Target, the FMN reductase (NADH) RutF from Ancylobacter novellus: MARSAPLDETNSGAAKAPAISREQYRDAMARLGAAVTIVTTDGPGGRAGFTASAVCSVTDSPPTLLVCLNKSSSAAHAVHANGVVCVNTLAAGHEALSNLFGGRTPPEERFAAGQWHTSATGAPILVGAVVAFDCRIVKTVEVGTHDVLFCEVVGLAEGGGREGLIYFSRRYHAVAGTPEG

Starting nanobody: EVQLLESGGGEVQPGGSLRLSCAASGFTAEYYVESWYRQAPGKQREWVSTIQQGGSTLYAESVKGRFTISRDNAKNTLYLQMSSLRAEDTAVYYCAKETLSRGPKDGRVRRLDYWGQGTLVTVKP

Predicted starting complex, target first:
Amino acid sequence: MARSAPLDETNSGAAKAPAISREQYRDAMARLGAAVTIVTTDGPGGRAGFTASAVCSVTDSPPTLLVCLNKSSSAAHAVHANGVVCVNTLAAGHEALSNLFGGRTPPEERFAAGQWHTSATGAPILVGAVVAFDCRIVKTVEVGTHDVLFCEVVGLAEGGGREGLIYFSRRYHAVAGTPEG
Amino acid sequence: EVQLLESGGGEVQPGGSLRLSCAASGFTAEYYVESWYRQAPGKQREWVSTIQQGGSTLYAESVKGRFTISRDNAKNTLYLQMSSLRAEDTAVYYCAKETLSRGPKDGRVRRLDYWGQGTLVTVKP
Repeated sequence: MARSAPLDETNSGAAKAPAISREQYRDAMARLGAAVTIVTTDGPGGRAGFTASAVCSVTDSPPTLLVCLNKSSSAAHAVHANGVVCVNTLAAGHEALSNLFGGRTPPEERFAAGQWHTSATGAPILVGAVVAFDCRIVKTVEVGTHDVLFCEVVGLAEGGGREGLIYFSRRYHAVAGTPEG
Repeated sequence: EVQLLESGGGEVQPGGSLRLSCAASGFTAEYYVESWYRQAPGKQREWVSTIQQGGSTLYAESVKGRFTISRDNAKNTLYLQMSSLRAEDTAVYYCAKETLSRGPKDGRVRRLDYWGQGTLVTVKP
């Protein structure tokens, strides 16, 4: 038997190769460190939003980012129906808002806790965000419990936030920005 | 002006199939979202399915595996193939298309939403 197989081949109690548990994976990912965003949408499917840290640049030709959306999220139907999202990069001071959009709070209550204006796609832009990426969704790939949304950036907005908000080791951290000329 | 016209509705027995069509006429815009919605009597309109510009298809959980959205860009027509129909699928079905358009004089980009008038699907009890 290949040495990658379980160690013990006796009948009852045969050991299996250990799998990475959901908890082990989440603990490890908590130490990756990531910018915190609120991803928002509006349109025929309604207004919704969710907190996300699984956001990554894909390419600049055309400008494209990805967002991972839990299929069980209360926002999933609206995101799929509307086909647009705004990725609002959070600033220091947005910790409570991030928690609201990451929890089970009803959409009206979530949005009432912040100030918003409307993007070209119709998605809500957070006043005070570090930067907001106004996007249309061009491709979606299902992976397990999530959909990976490939989002073409069609507009940018700067909301005046100067300190970025990072989630690391299950805590929020403010990171000062130093502009490069 | 863009106009959307649905067709293909009708009465069908449970377990039956129908194919809905949505023909677009008038000035052709680039649509980034093309969708089907439905509204049953006394209920709010609900999202059914979307096809994205890149070809990805998305479905509400209640119809996944039974409905297939597709489009024919040459004919400017959106389709919904419905199979294994159930009484709860009875509704008026609407197509919707969304685009971003730059105004000819001001250059501002804005979302434009287009809706058809609907086609009735009745699944007999």

The site spanned the target's D42–G45 loop, helical residues H77 and H80–N82, a patch around A120, T121 and V154, and strand residues from R136 to T140. The nanobody laid framework residues Y37 and W115 on target P44, and W47 on the helix. Its CDR2 hydrogen-bonded to the strand, while CDR3 covered the patch. Numbering is sequential along each chain, not by an antibody scheme. All structures and binding effects here were computed, not measured.

Step 1, Q52H+V109L, was predicted to diminish binding sharply. Binder Q52 had hydrogen-bonded to target T140, and V109 had rested on target A120. The variant could not be placed reliably, so neither edit could be singled out, and the start remained the running best.

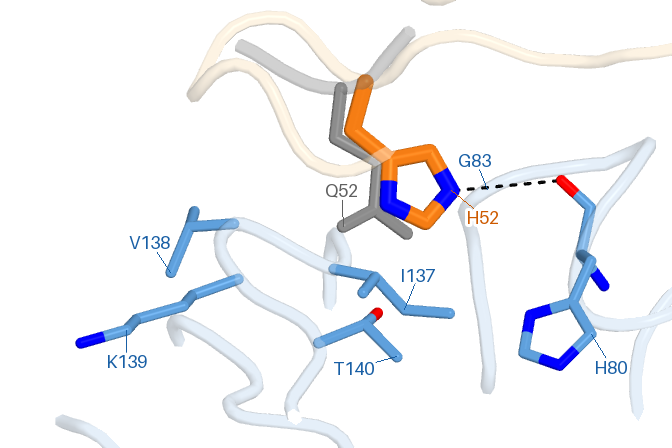
Q52H near target H80, I137 and T140, with the old side chain gray, the new one orange and target residues blue. Dashes in these pictures mark polar contacts in a single prediction; the text goes by what most predictions agree on, which may be fewer bonds.

With E98L in step 2, predicted affinity rose. This CDR3 glutamate had lain against target P44, whereas leucine packed against target N82. The gain plausibly came from no longer burying a charge that lacked a partner. E98L was carried forward.

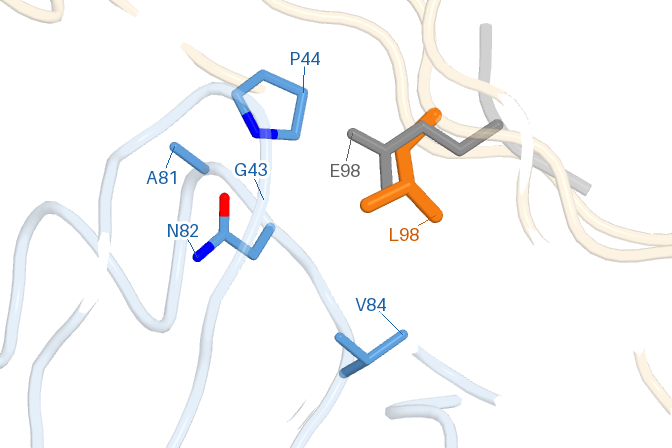
E98L beside target P44, N82 and V84.

Step 3, T50W, underperformed badly in silico. Binder T50 had only grazed target H80 and A81, and tryptophan left no dependable binding mode. There was probably too little room beside the helix for so large a ring.

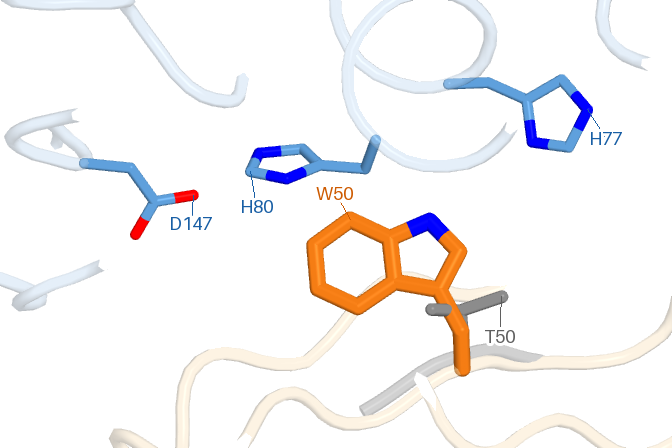
T50W near target H77, H80 and D147, with the old binder overlaid on the new pose.

Step 4, Q52H+S56N+V109L, was predicted to boost binding and became the running best. Binder position 52 exchanged a hydrogen bond to target T140 for one to the backbone of target H80, and packed on target I137. N56 lay against target T140, where serine had bonded to the backbone. L109, like the valine before it, touched target A120 and V154. Two of these edits had fared poorly together in step 1, so their effect apparently depended on S56N, E98L or both.

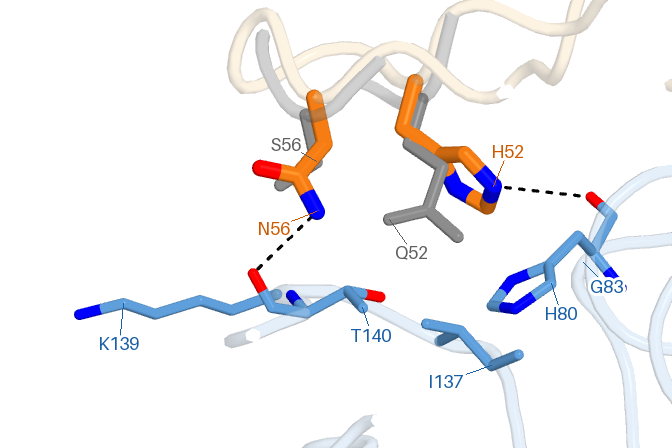
Q52H and S56N among target H80, I137 and T140.

In step 5, Y31W+T50I+L109I, predicted affinity fell steeply. Binder Y31 had hydrogen-bonded to the backbone of target G83 and I137, but tryptophan merely brushed target R136. Position 50 moved from target A81 to H80, and I109 scarcely reached target A120. The whole nanobody shifted, taking its Y37 off the target's P44 loop. Losing the tyrosine's bonds may have mattered, though no edit was isolated.

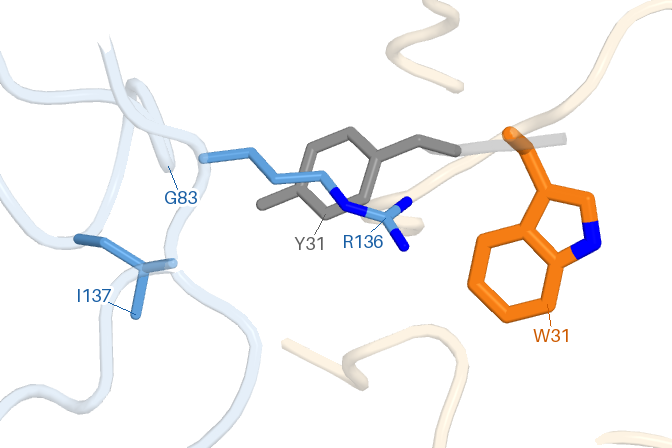
Y31W beside target G83, R136 and I137.

Step 6, N56S+L98R+D113V, was predicted to be strongly deleterious. Binder S56 regained its bond to the backbone of target T140, and V113 sat on target P44 as aspartate had. Where leucine had only packed, R98 hydrogen-bonded to the backbone of target D42, N82 and T121, while binder Y37 lost target G45. The added bonds may not have repaid the cost of stripping water from arginine.

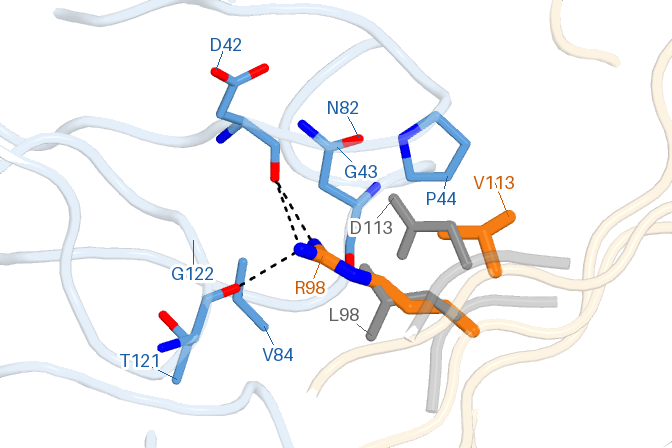
L98R and D113V near target D42, P44, N82 and T121.

D113V alone, in step 7, was expected to hurt. Either side chain touched target P44, but binder L98 lost that proline and H52 lost its bond to target H80, despite new contacts elsewhere along the helix. The drop was smaller than in step 6, suggesting that one or both of the other edits there had added to the harm.

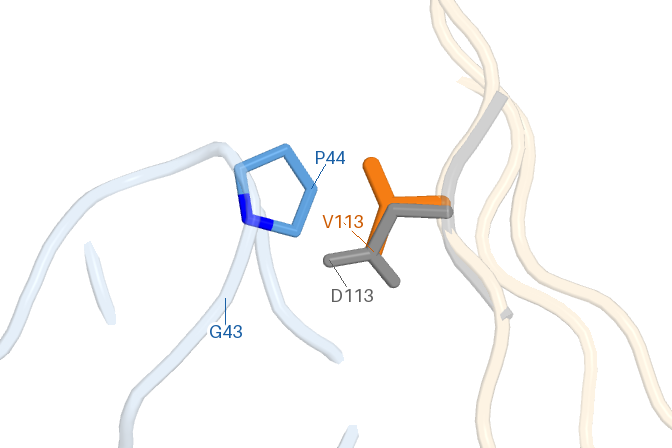
D113V beside target G43 and P44.

Step 8, R111S, was predicted to diminish binding greatly. The CDR3 arginine had hydrogen-bonded to the backbone of target D42 and T121. S111 bonded to target A120, T121 and G122 but no longer reached D42. Arginine's value therefore seemed to lie in a long side chain bridging two target loops.

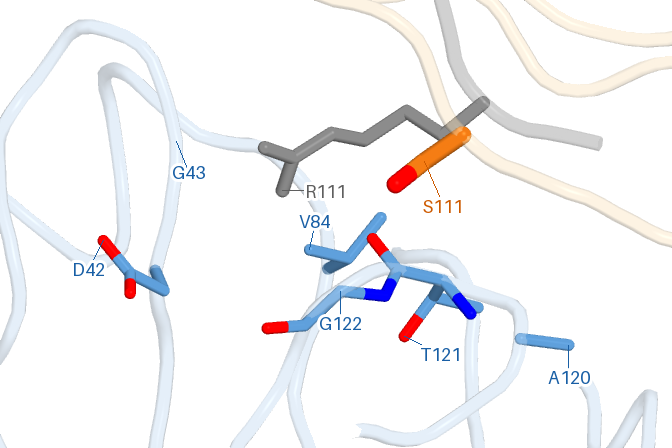
R111S among target D42, A120, T121 and G122.

L98Q, in step 9, underperformed the running best in silico. Glutamine kept leucine's contact with target P44 but lost N82, and binder Y31 lost its bonds to the target backbone. Since leucine had also beaten glutamate, this position appeared to prefer a nonpolar side chain, beyond simply an uncharged one.

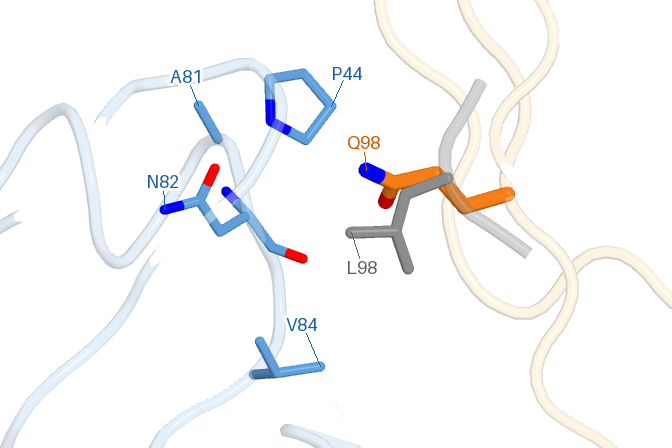
L98Q beside target P44, A81 and N82.

Predicted affinity fell with V33L in step 10. The CDR1 valine had skimmed target H80 through G83, whereas leucine pressed on N82 and G83. Binder Y32 gained contacts there, but Y31 lost its hydrogen bonds. The extra bulk may have nudged CDR1 out of a better arrangement.

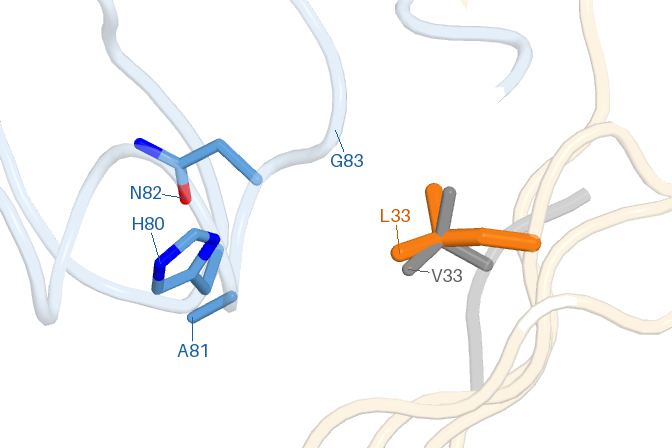
V33L against target H80, A81, N82 and G83.

Step 11, Y31E+L58Q+D113W, was expected to hurt severely. It replaced the binder's tyrosine on target R136 and I137, its leucine on target H80 and its aspartate on target P44. No trustworthy complex emerged, so the new contacts could not be read.

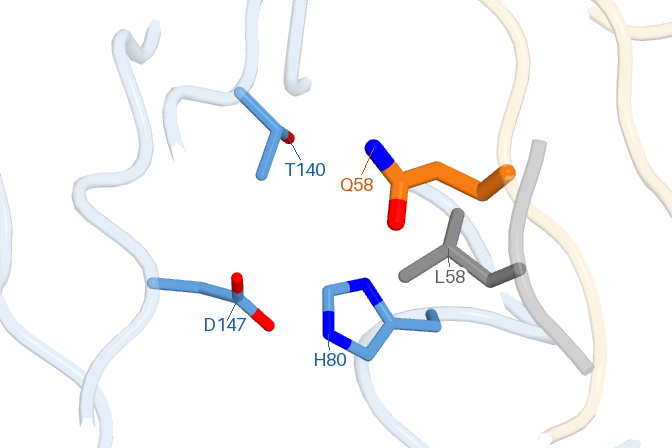
L58Q near target H80, T140 and D147.

Step 12 combined Y31W+T50M+R111Y and was predicted to be highly deleterious. Binder Y31 and R111 had both bonded to the target backbone, and T50 had touched target A81. The variant's placement was uncertain. The result fitted the importance of R111 in step 8, but any of the edits could have contributed.

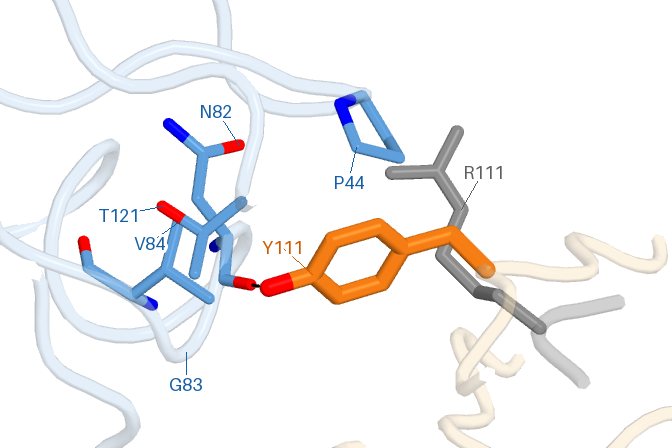
R111Y near target P44, V84 and T121, with the old binder overlaid on the new pose.

With L58V+L100E in step 13, predicted affinity fell sharply. Binder V58 touched target T140 as well as H80. L100 had packed on target T121 and R136, and glutamate instead formed a salt bridge with R136, while binder Y37 lost target P44. An ion pair may have been a poor trade for nonpolar packing, although L58V could share the blame.

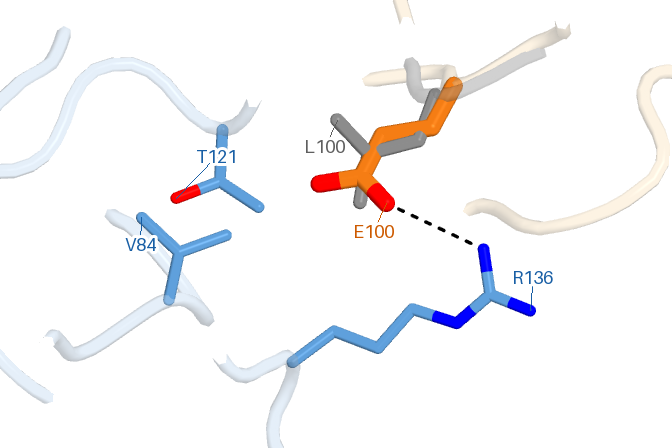
L100E beside target V84, T121 and R136.

Step 14, E30Y+L109I+R111N, underperformed by a wide margin in silico. Binder E30 had formed a salt bridge with target R136, L109 had covered target A120 and V154, and R111 had linked the two target loops. Without a reliable model of the variant, contacts could not explain the loss.

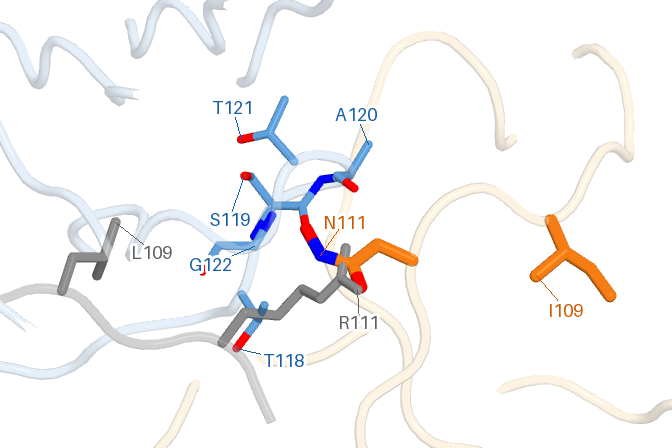
R111N and L109I near target A120, T121 and G122, with the old binder overlaid on the new pose.

Step 15, L58F+D113V, was predicted to be beneficial, and both edits entered the running best. Binder L58 had packed on target H80 alone, whereas phenylalanine spanned H80 and T140. Position 113 stayed on target P44. Because D113V alone had been unfavorable in the same background, the gain pointed to L58F. Valine had reached the same two target residues in step 13, so the advantage may have lain in the ring's broad face against histidine.

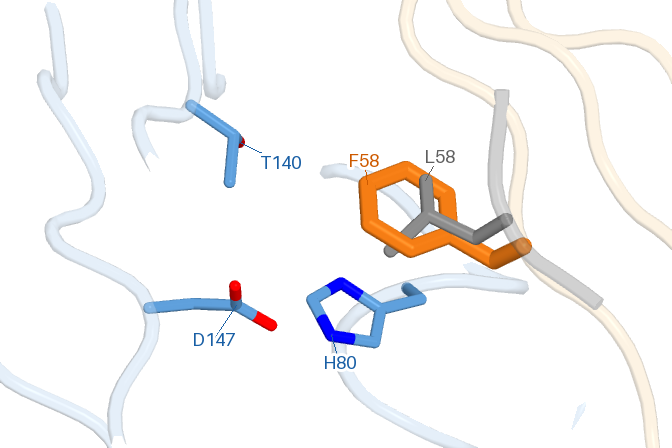
L58F beside target H80, T140 and D147.

Step 16, A29F+T57I+R102Y, was predicted to diminish binding drastically. Binder A29 and T57 had made no consistent target contact, while R102 had hydrogen-bonded to the backbone of target V154. Losing that bond was one possible cause, but the variant settled into no credible complex that could confirm it.

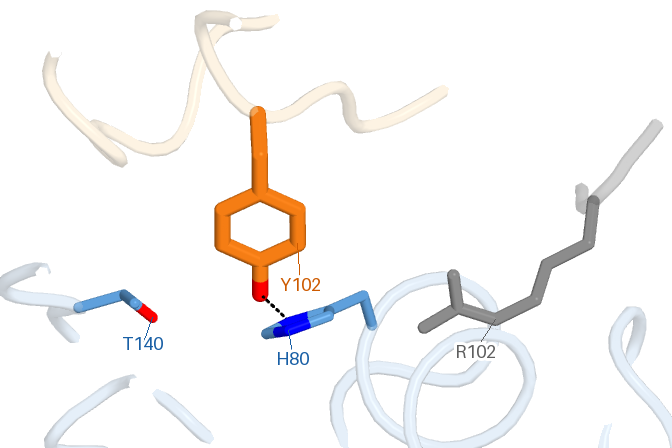
R102Y with target H80 and T140, the old binder overlaid on the new pose.

The best design overall came from step 15. It carried Q52H+S56N+L58F+E98L+V109L+D113V and far outperformed the start in silico, with a confidently modelled interface.

Final nanobody: EVQLLESGGGEVQPGGSLRLSCAASGFTAEYYVESWYRQAPGKQREWVSTIHQGGNTFYAESVKGRFTISRDNAKNTLYLQMSSLRAEDTAVYYCAKLTLSRGPKDGRLRRLVYWGQGTLVTVKP

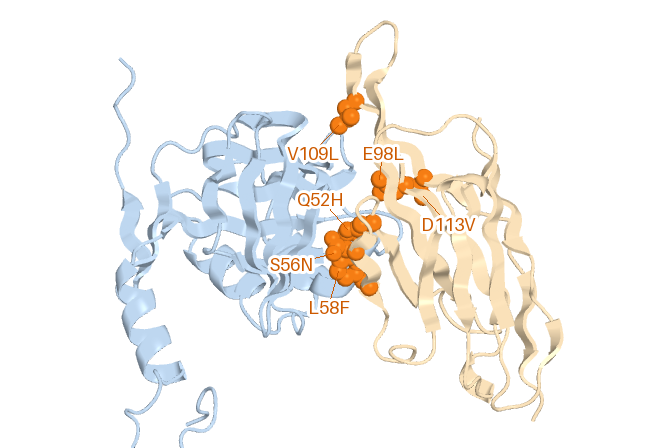
The final complex, with the target pale blue, the binder pale orange and side chains that differ from the start as orange spheres.

Against this target, the predictions favored a binder that combined hydrogen bonds to exposed backbone with nonpolar packing. Binder Y31, Y37, H52, N56, R102 and R111 supplied the bonds, with the clearest evidence for a long arginine at 111. Aromatic side chains covered target P44 (binder Y37 and W115) and the helix (binder W47 and F58). Leucine was preferred at binder position 98, and leucines at 100 and 109 covered target T121, R136, A120 and V154, though these two were only edited in combinations. V113 accompanied F58 without showing a benefit of its own.

The predictions disfavored extra bulk at binder positions 33 and 50, polar or charged side chains at 98, and shortening R111. Every combination that replaced Y31 also fared poorly. New hydrogen bonds or a salt bridge did not ensure higher predicted affinity when established contacts were lost elsewhere.